The target is an SPW repeat-containing integral membrane domain-containing protein from Cytophagales, possibly just one domain of it: MRLIPTKVHGMLDYISGVFFAISPWVLGFATGDAAQWVPIILGGMAIVYSVFTDYELGLVRRLPMPVHLTLDVLSGVVMAASPWLFGFADRVYLPHVVFGIIEIGAGLFTQRAPYAARSTR

The starting design is an 88-residue minibinder: LEIEIIELEFLEQDLKDEKLELKGVKAAKKKVKKGSKNVKSFDARRGAKVVISVLDIVEEMIEAQIKELKKEIKKARKRIKEKIKEED

Predicted structure:
């Protein structure tokens, strides 16, 4: 079931991508290791592929929206798994799990066809 | 006929995407389970169990989407076959 409009998803992607990238300093886990770099890299990647996606908030518009959503799910899965995948779970895990679940949900519940509010022109 | 073939191609690509997502979720569950054996804190071990449970739900959701896509693909192929028959 995919209820989120692609435009709403795009707004969330840009906002969360920036927040993922700054979260190590905002939430106090900027320790120079994978705990810090996973959100920075995945957040940055989300912004980049959102810019390239063919949807309302895309700029270059060459990446199909379904591929964007698959990248969201896979990125979210990596984010959520990262504390145990990279071995920093004893120090911090909650931001990564929360961010990852949000991103997985965004990828699974967003419509695959952009421009759903097309004019009847 | 061209519209129906294009629709089928989109559905087939969607199915491939969902299968890739399923592979990713299954791999992540394995990695979290493996990594959780090395954690010292009880809290982090509970967190791993929660993540695995969430990924189980995500896996079930993706499998349901795959099943639905397979049904839609079957319908699309039937429509194409019927249109070809009508044009004969």
């Amino acid at each position: 079931m995919r209820l989120i409009p692609t435009k709403v998803h795009g707004m969330l992607d840009y906002i969360s991508g920036v927040f993922f990238a700054i979260s190590p300093w905002v939430l106090g886990f900027a320790t120079g290791d994978a705990a810090q770099w996973v959100p920075i890299i995945l957040g940055g990647m989300a912004i980049v592929y959102s810019v390239f996606t063919d949807y309302e908030l895309g700029l270059v518009r060459r990446l199909p929206m379904p591929v964007h959503l698959t990248l969201d799910v896979l990125s979210g899965v990596v984010m959520a798994a990262s504390p145990w995948l990279f071995g920093f779970a004893d120090r911090v895990y909650l931001p990564h799990v929360v961010f990852g679940i949000i991103e997985i949900g965004a990828g699974l519940f967003t419509q695959r066809a952009p421009y759903a509010a097309r004019s009847t022109r | 006929l061209e519209i129906e073939i294009i629709e089928l191609e989109f559905l087939e690509q969607d199915l491939k995407d969902e299968k890739l997502e399923l592979k990713g979720v299954k791999a992540a569950k394995k990695k979290v389970k493996k990594g959780s054996k090395n954690v010292k804190s009880f809290d982090a071990r509970r967190g791993a169990k929660v993540v695995i449970s969430v990924l189980d739900i995500v896996e079930e959701m993706i499998e349901a989407q795959i099943k639905e896509l397979k049904k839609e693909i079957k319908k699309a192929r039937k429509r194409i076959k019927e249109k070809i028959k009508e044009e004969d």

The site is a largely hydrophobic face of the target's helices, bordered by loops carrying R2 and R112 at one end and D90 and Y93 at the other. The binder's first helix runs from those arginines past target T70 to W84, its connecting loop meets target D90, and its second helix returns over target Y93, V97, L108 and F109. All structures and binding effects here are computed rather than measured, and may be mistaken. Each design makes one or two swaps in the best binder so far, called the template.

The effect of E21W on binding, judged against the starting template, is predicted to be a large reduction. In the first helix, E21 hydrogen bonds to target T70 and rests against T70 and V73. With tryptophan there, the binder cannot be placed reliably, so the idea that the ring is too bulky remains an inference.

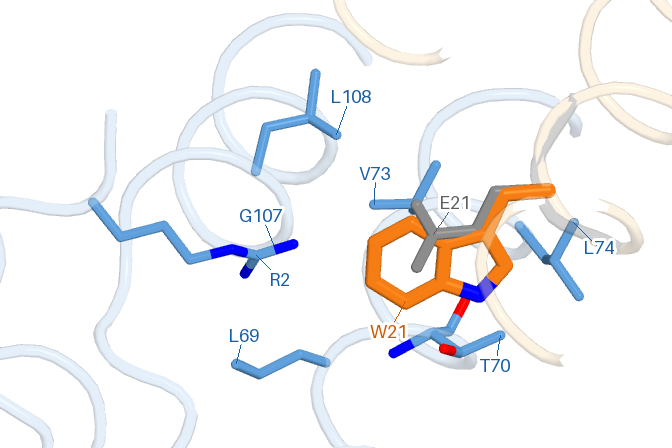
E21W is overlaid on the template's pose near target T70, V73 and L74, with the old side chain gray, the new one orange and target residues blue. Here and below, any dashes link polar atoms that lie close in one sampled model; a bond that most other predictions lack is treated as absent in the text.

The K30A variant is expected to bind about as strongly as the template. Neither lysine nor alanine at this first-helix position keeps a lasting contact with the target, so there seems little to gain or lose. The swap is not kept.

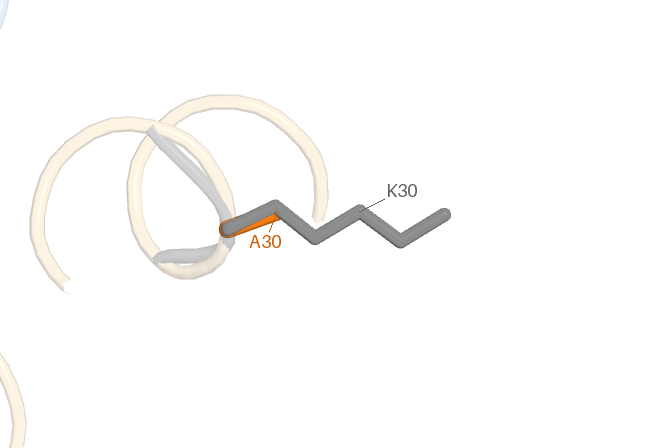
K30A is shown with no target residue near enough to draw.

Predicted binding after D43L and A48V is far worse than that of the template. Both lie early in the second helix, where D43 hydrogen bonds to target Y93 and A48 sits against target W84. The variant has no dependable bound arrangement. Losing a polar side chain or crowding the tryptophan could each be responsible.

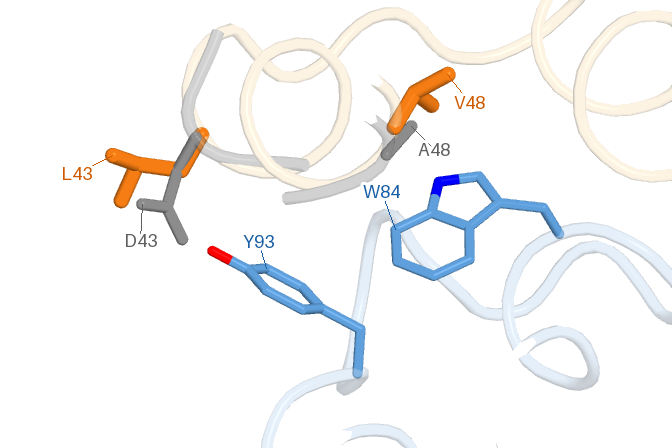
D43L and A48V appear beside target Y93 and W84.

The computed effect of K40S is neutral. This loop position keeps its backbone hydrogen bond to target D90, and serine adds another through its hydroxyl, while binder A44 loses touch with target Y93. The gain and loss may offset each other, and the template keeps K40.

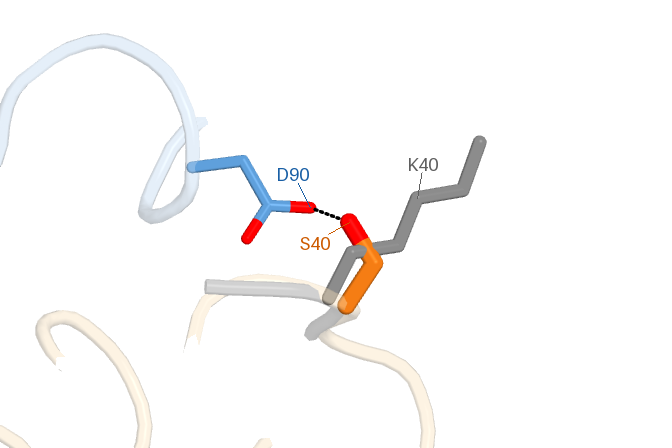
K40S is shown next to target D90.

The M61Y variant is predicted to bind more strongly. In the second helix, M61 leans on target F109, whereas tyrosine reaches both L108 and F109. A broad, rigid ring plausibly covers this hydrophobic patch better than a flexible methionine does. This design becomes the template, carrying Y61 forward.

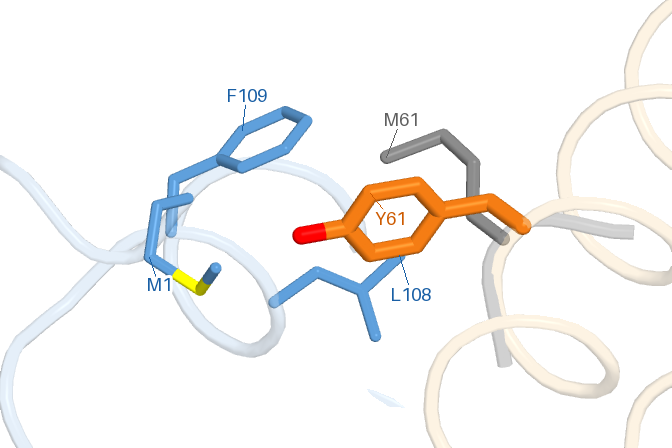
M61Y is shown with target M1, L108 and F109.

With E21K and V39I, modelled binding is worse than that of the new template. K21 still lies against target T70 and V73, but loses the hydrogen bond and brings a positive charge near target R2 and R112. In the loop, I39 settles onto target W84, A89 and D90, which valine only grazes. Repulsion is a reasonable suspect, though the pairing leaves the cause open.

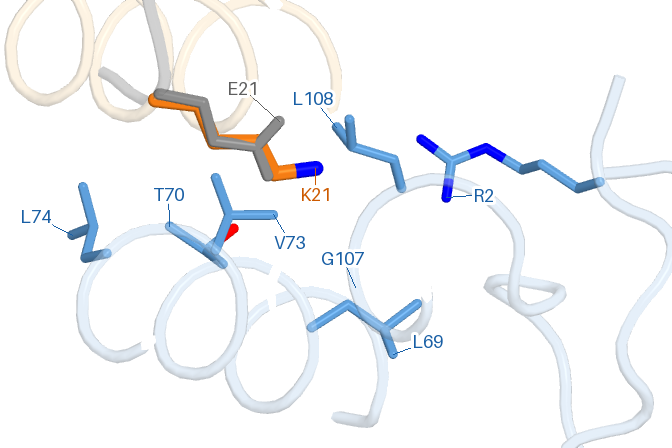
E21K is shown among target R2, T70, V73 and L74.

The expected effect of V32L with Y61V is a large reduction in binding, and the binder adopts a different pose. V32 in the first helix nestles against target A81 and W84, but L32 holds no consistent contact. V61 still meets target L108 and F109, with a much smaller side chain. Either swap could drive the loss.

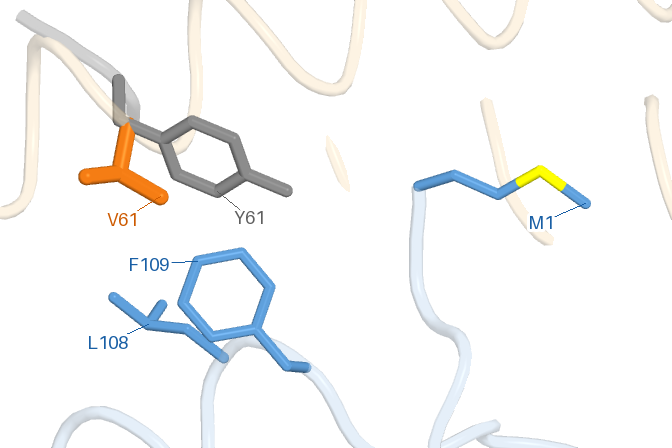
Y61V appears alongside target M1, L108 and F109.

The design with K23I and K40S is computed to bind about as strongly as the template. Position 23 in the first helix stays clear of the target with either residue. S40 again adds a hydrogen bond to target D90, and binder V39 also comes against D90, without evident benefit. Neither swap is retained.

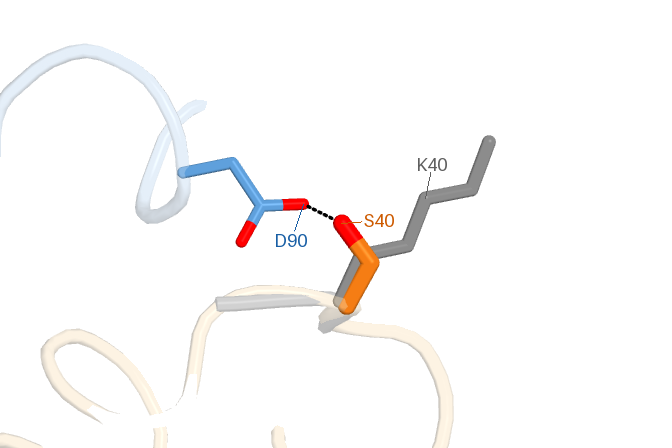
K40S is drawn with target D90.

After E7K and E21K, binding is predicted to fall below the template's. First-helix position 7 has no stable partner before or after. K21 once more gives up the hydrogen bond to target T70 and sits near target R2 and R112. Seeing the same result with a different companion swap strengthens the inference that positive charge is unwelcome here.

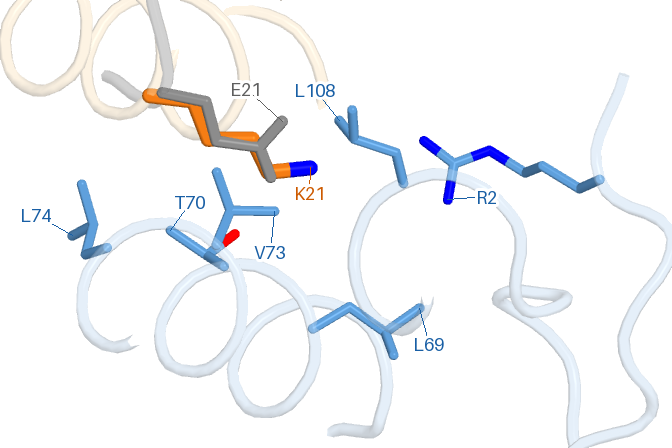
E21K is drawn with target R2, T70 and V73.

A28V reduces computed binding relative to the template. Both residues touch target V77 from the first helix, and the variant even gains contacts, including binder L55 with target V77 and a salt bridge from binder D17 to target R112. The contacts do not explain the loss. Valine's branched side chain may fit awkwardly, and it generally favors helices less than alanine does.

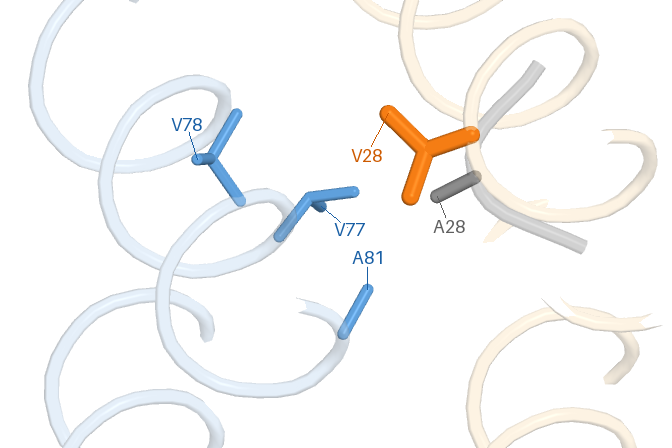
A28V is shown facing target V77, V78 and A81.

The variant carrying A48S and Q65Y is predicted to bind less strongly. S48 stays against target W84, placing a hydroxyl beside the ring, while position 65, farther along the second helix, trades a faint contact with target M1 for one with R2. The salt bridge from binder E18 to target R112 gives way to one from D17, and binder A28 leaves target V77. The loss cannot be assigned to either swap.

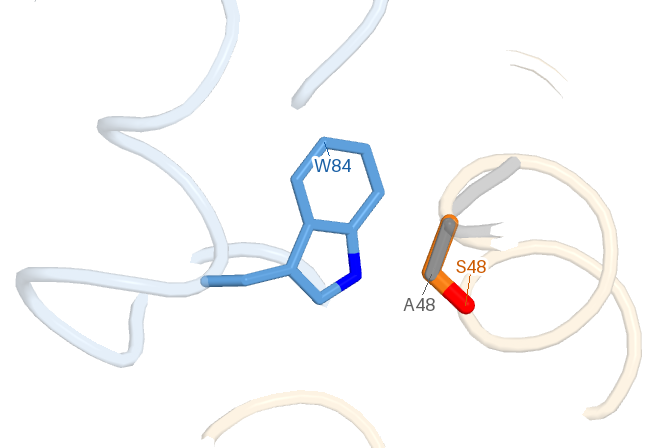
A48S appears next to target W84.

Binding after A28E and A44L is expected to be far worse than the template's, and no trustworthy pose emerges. In the template, A28 meets target V77, while A44 tucks against target A89 and Y93 and makes a backbone hydrogen bond to W84. A charge against valine, or a leucine in a space suited to alanine, could each disrupt the fit.

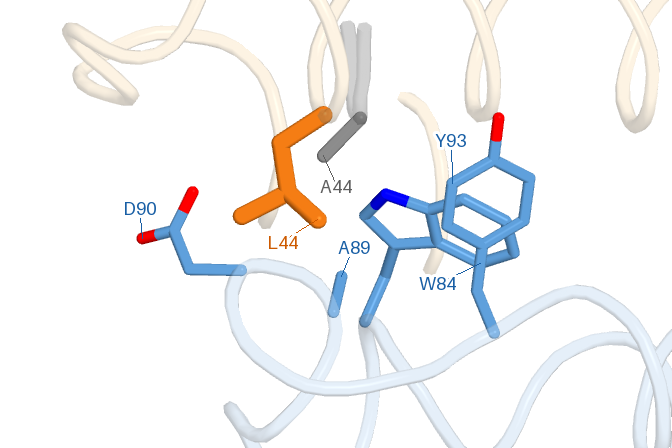
A44L is overlaid on the template's pose among target W84, A89, D90 and Y93.

The predicted effect of D17G with K71I is neutral. In this template D17 only skims target P66 and T70, and glycine still skims T70. Position 71 in the second helix is off the interface either way. Binder A28 loses its contact with target V77 at no apparent net cost, and the template is unchanged.

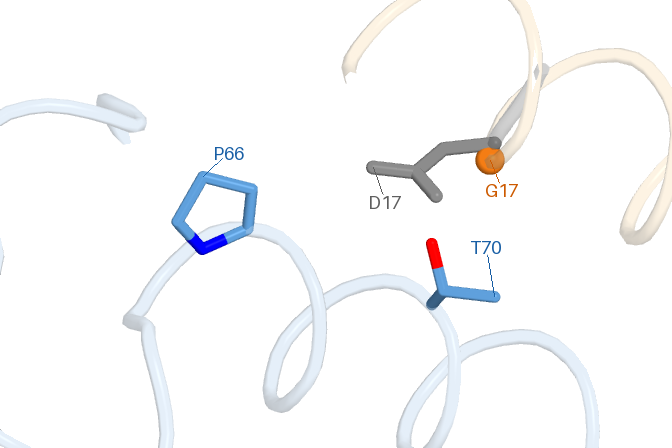
D17G is shown near target P66 and T70.

The design with E18D and E21Q is expected to bind more strongly. In the first helix, E18 forms salt bridges with target R2 and R112, while the shorter D18 keeps only that with R112. Q21 preserves the hydrogen bond to target T70 and the packing against T70 and V73, and binder V58 gains contact with target L108. A neutral amide may be easier to bury here than a carboxylate, but neither swap is tested alone. Both join Y61 in the template.

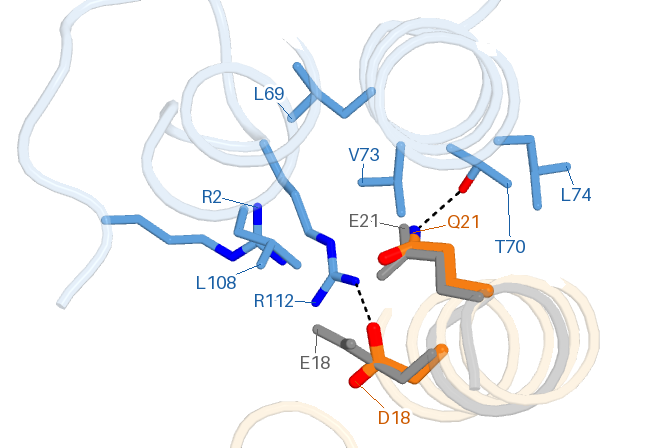
E21Q and E18D are shown with target R2, T70, V73 and R112.

Modelled binding after K40S is on par with that of this updated template. Serine again offers target D90 an extra hydrogen bond, and binder A44 slips off target Y93. A hydrogen bond at the edge of a site may gain little because it competes with water. K40 stays.

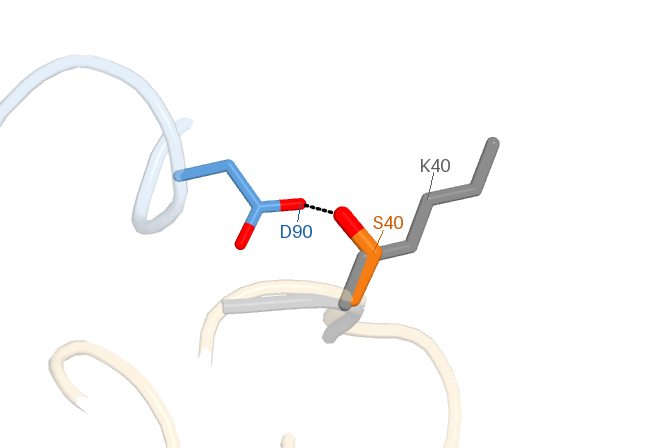
K40S appears beside target D90.

Together, D43M and L69Y are predicted to reduce binding. M43 retains the backbone hydrogen bond to target Y93 but loses aspartate's side-chain hydrogen bond and packing. Farther along the second helix, Y69 hydrogen bonds to target R112, which leucine hardly reaches. Both designs that replace D43 fare poorly, suggesting that its side chain matters, although each includes another swap.

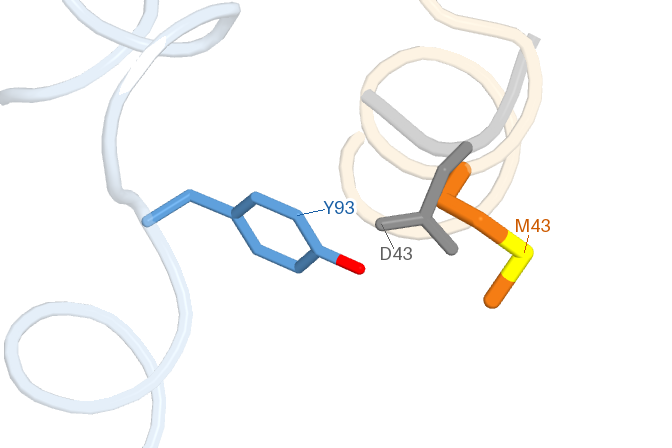
D43M is shown with target Y93.

The variant with V39H and Q65D is expected to bind less strongly. H39 presses against target G87, A89 and D90 and hydrogen bonds to D90, and D65 forms a salt bridge with target R112. Binder S41 and A44 also come against D90, but binder K40 loses its backbone hydrogen bond there and A44 leaves target Y93. The new contacts may come at the price of a well-seated loop.

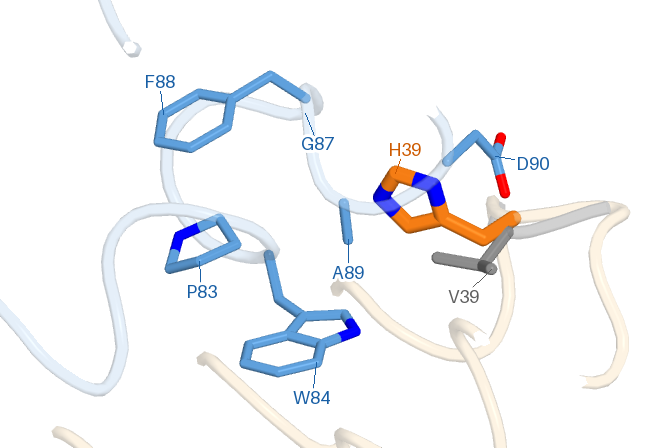
V39H is shown among target W84, G87, A89 and D90.

With D14E and V51P, computed binding is far worse than the template's. In the first helix, E14 keeps the salt bridge to target R112 but loses the one to R121. Binder F10 also parts from R121, and binder A28 from target V77. P51 still touches target W84 and V97, yet proline lacks the backbone hydrogen a helix needs and may distort the second helix. Both swaps could contribute.

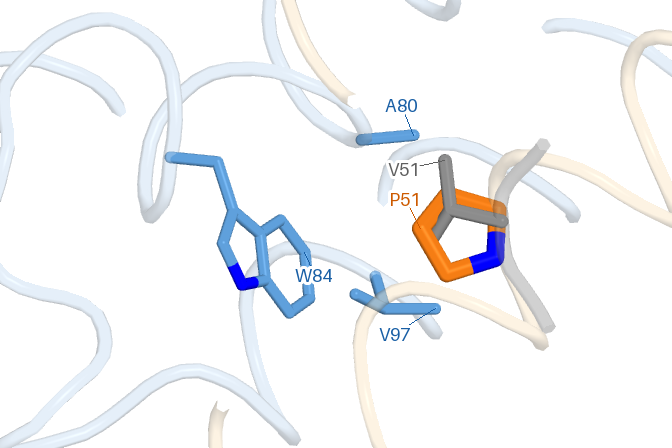
V51P is drawn with target A80, W84 and V97.

The expected effect of D17L with L55F is neutral. Both turn glancing contacts into fuller ones, L17 with target P66, V67 and T70, and F55, in the second helix, with target V77 as well as A80 and A81. Meanwhile binder L20, A28 and A44 lose contact with target T70, V77 and Y93, respectively. The larger side chains seem to redistribute the packing without improving it, and neither is kept.

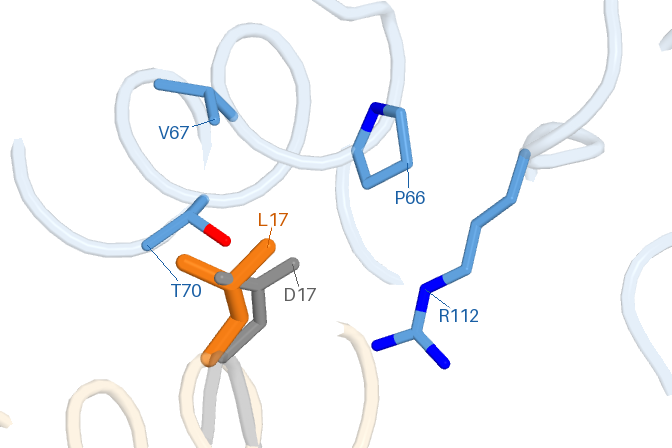
D17L appears with target P66, V67, T70 and R112.

The best design overall carries E18D, E21Q and M61Y, has a confidently modelled interface, and is predicted to bind far better than the start: LEIEIIELEFLEQDLKDDKLQLKGVKAAKKKVKKGSKNVKSFDARRGAKVVISVLDIVEEYIEAQIKELKKEIKKARKRIKEKIKEED

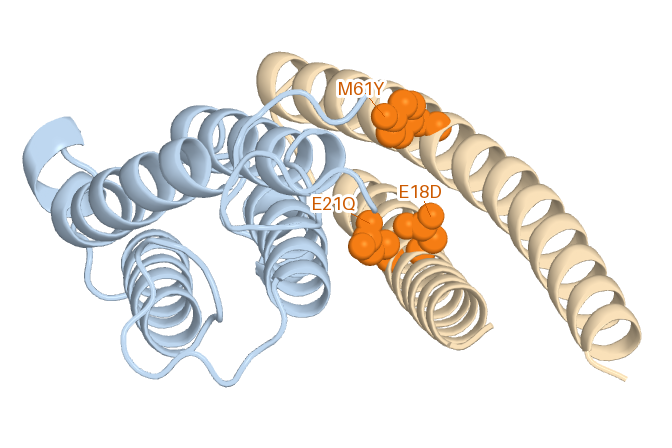
The whole final complex shows the target in pale blue and the binder in pale orange, with E18D, E21Q and M61Y as orange spheres.

The predictions favor a binder that lays hydrophobic side chains along the target's helices. Binder V51, V54, V58 and I62 cover the stretch from target V97 to L108, while binder L20 meets target L74 and binder V32 meets target A81 and W84. The clearest single gain is tyrosine at binder position 61, which in the final model touches target M1, L108 and F109. Alanine appears to suit binder positions 28, 44 and 48, facing target V77, Y93 and W84, though only position 28 is tested alone.

Around this core, the predictions favor acidic residues at binder positions 14 and 18 to pair with target R112, with D14 also reaching R121. Binder position 21 does best with a polar side chain that hydrogen bonds to target T70, glutamine alongside D18 being the best combination tried. At the other end, the favored designs keep the loop's backbone hydrogen bonds to target D90 and binder D43 against target Y93.

The predictions argue against tryptophan at binder position 21 and valine at 28 and, less directly, against positive charge near the target's arginines, hydrophobic replacements for D43 and proline within the second helix. An added contact does not by itself improve predicted binding, so each swap is best judged by what it displaces as well as by what it gains.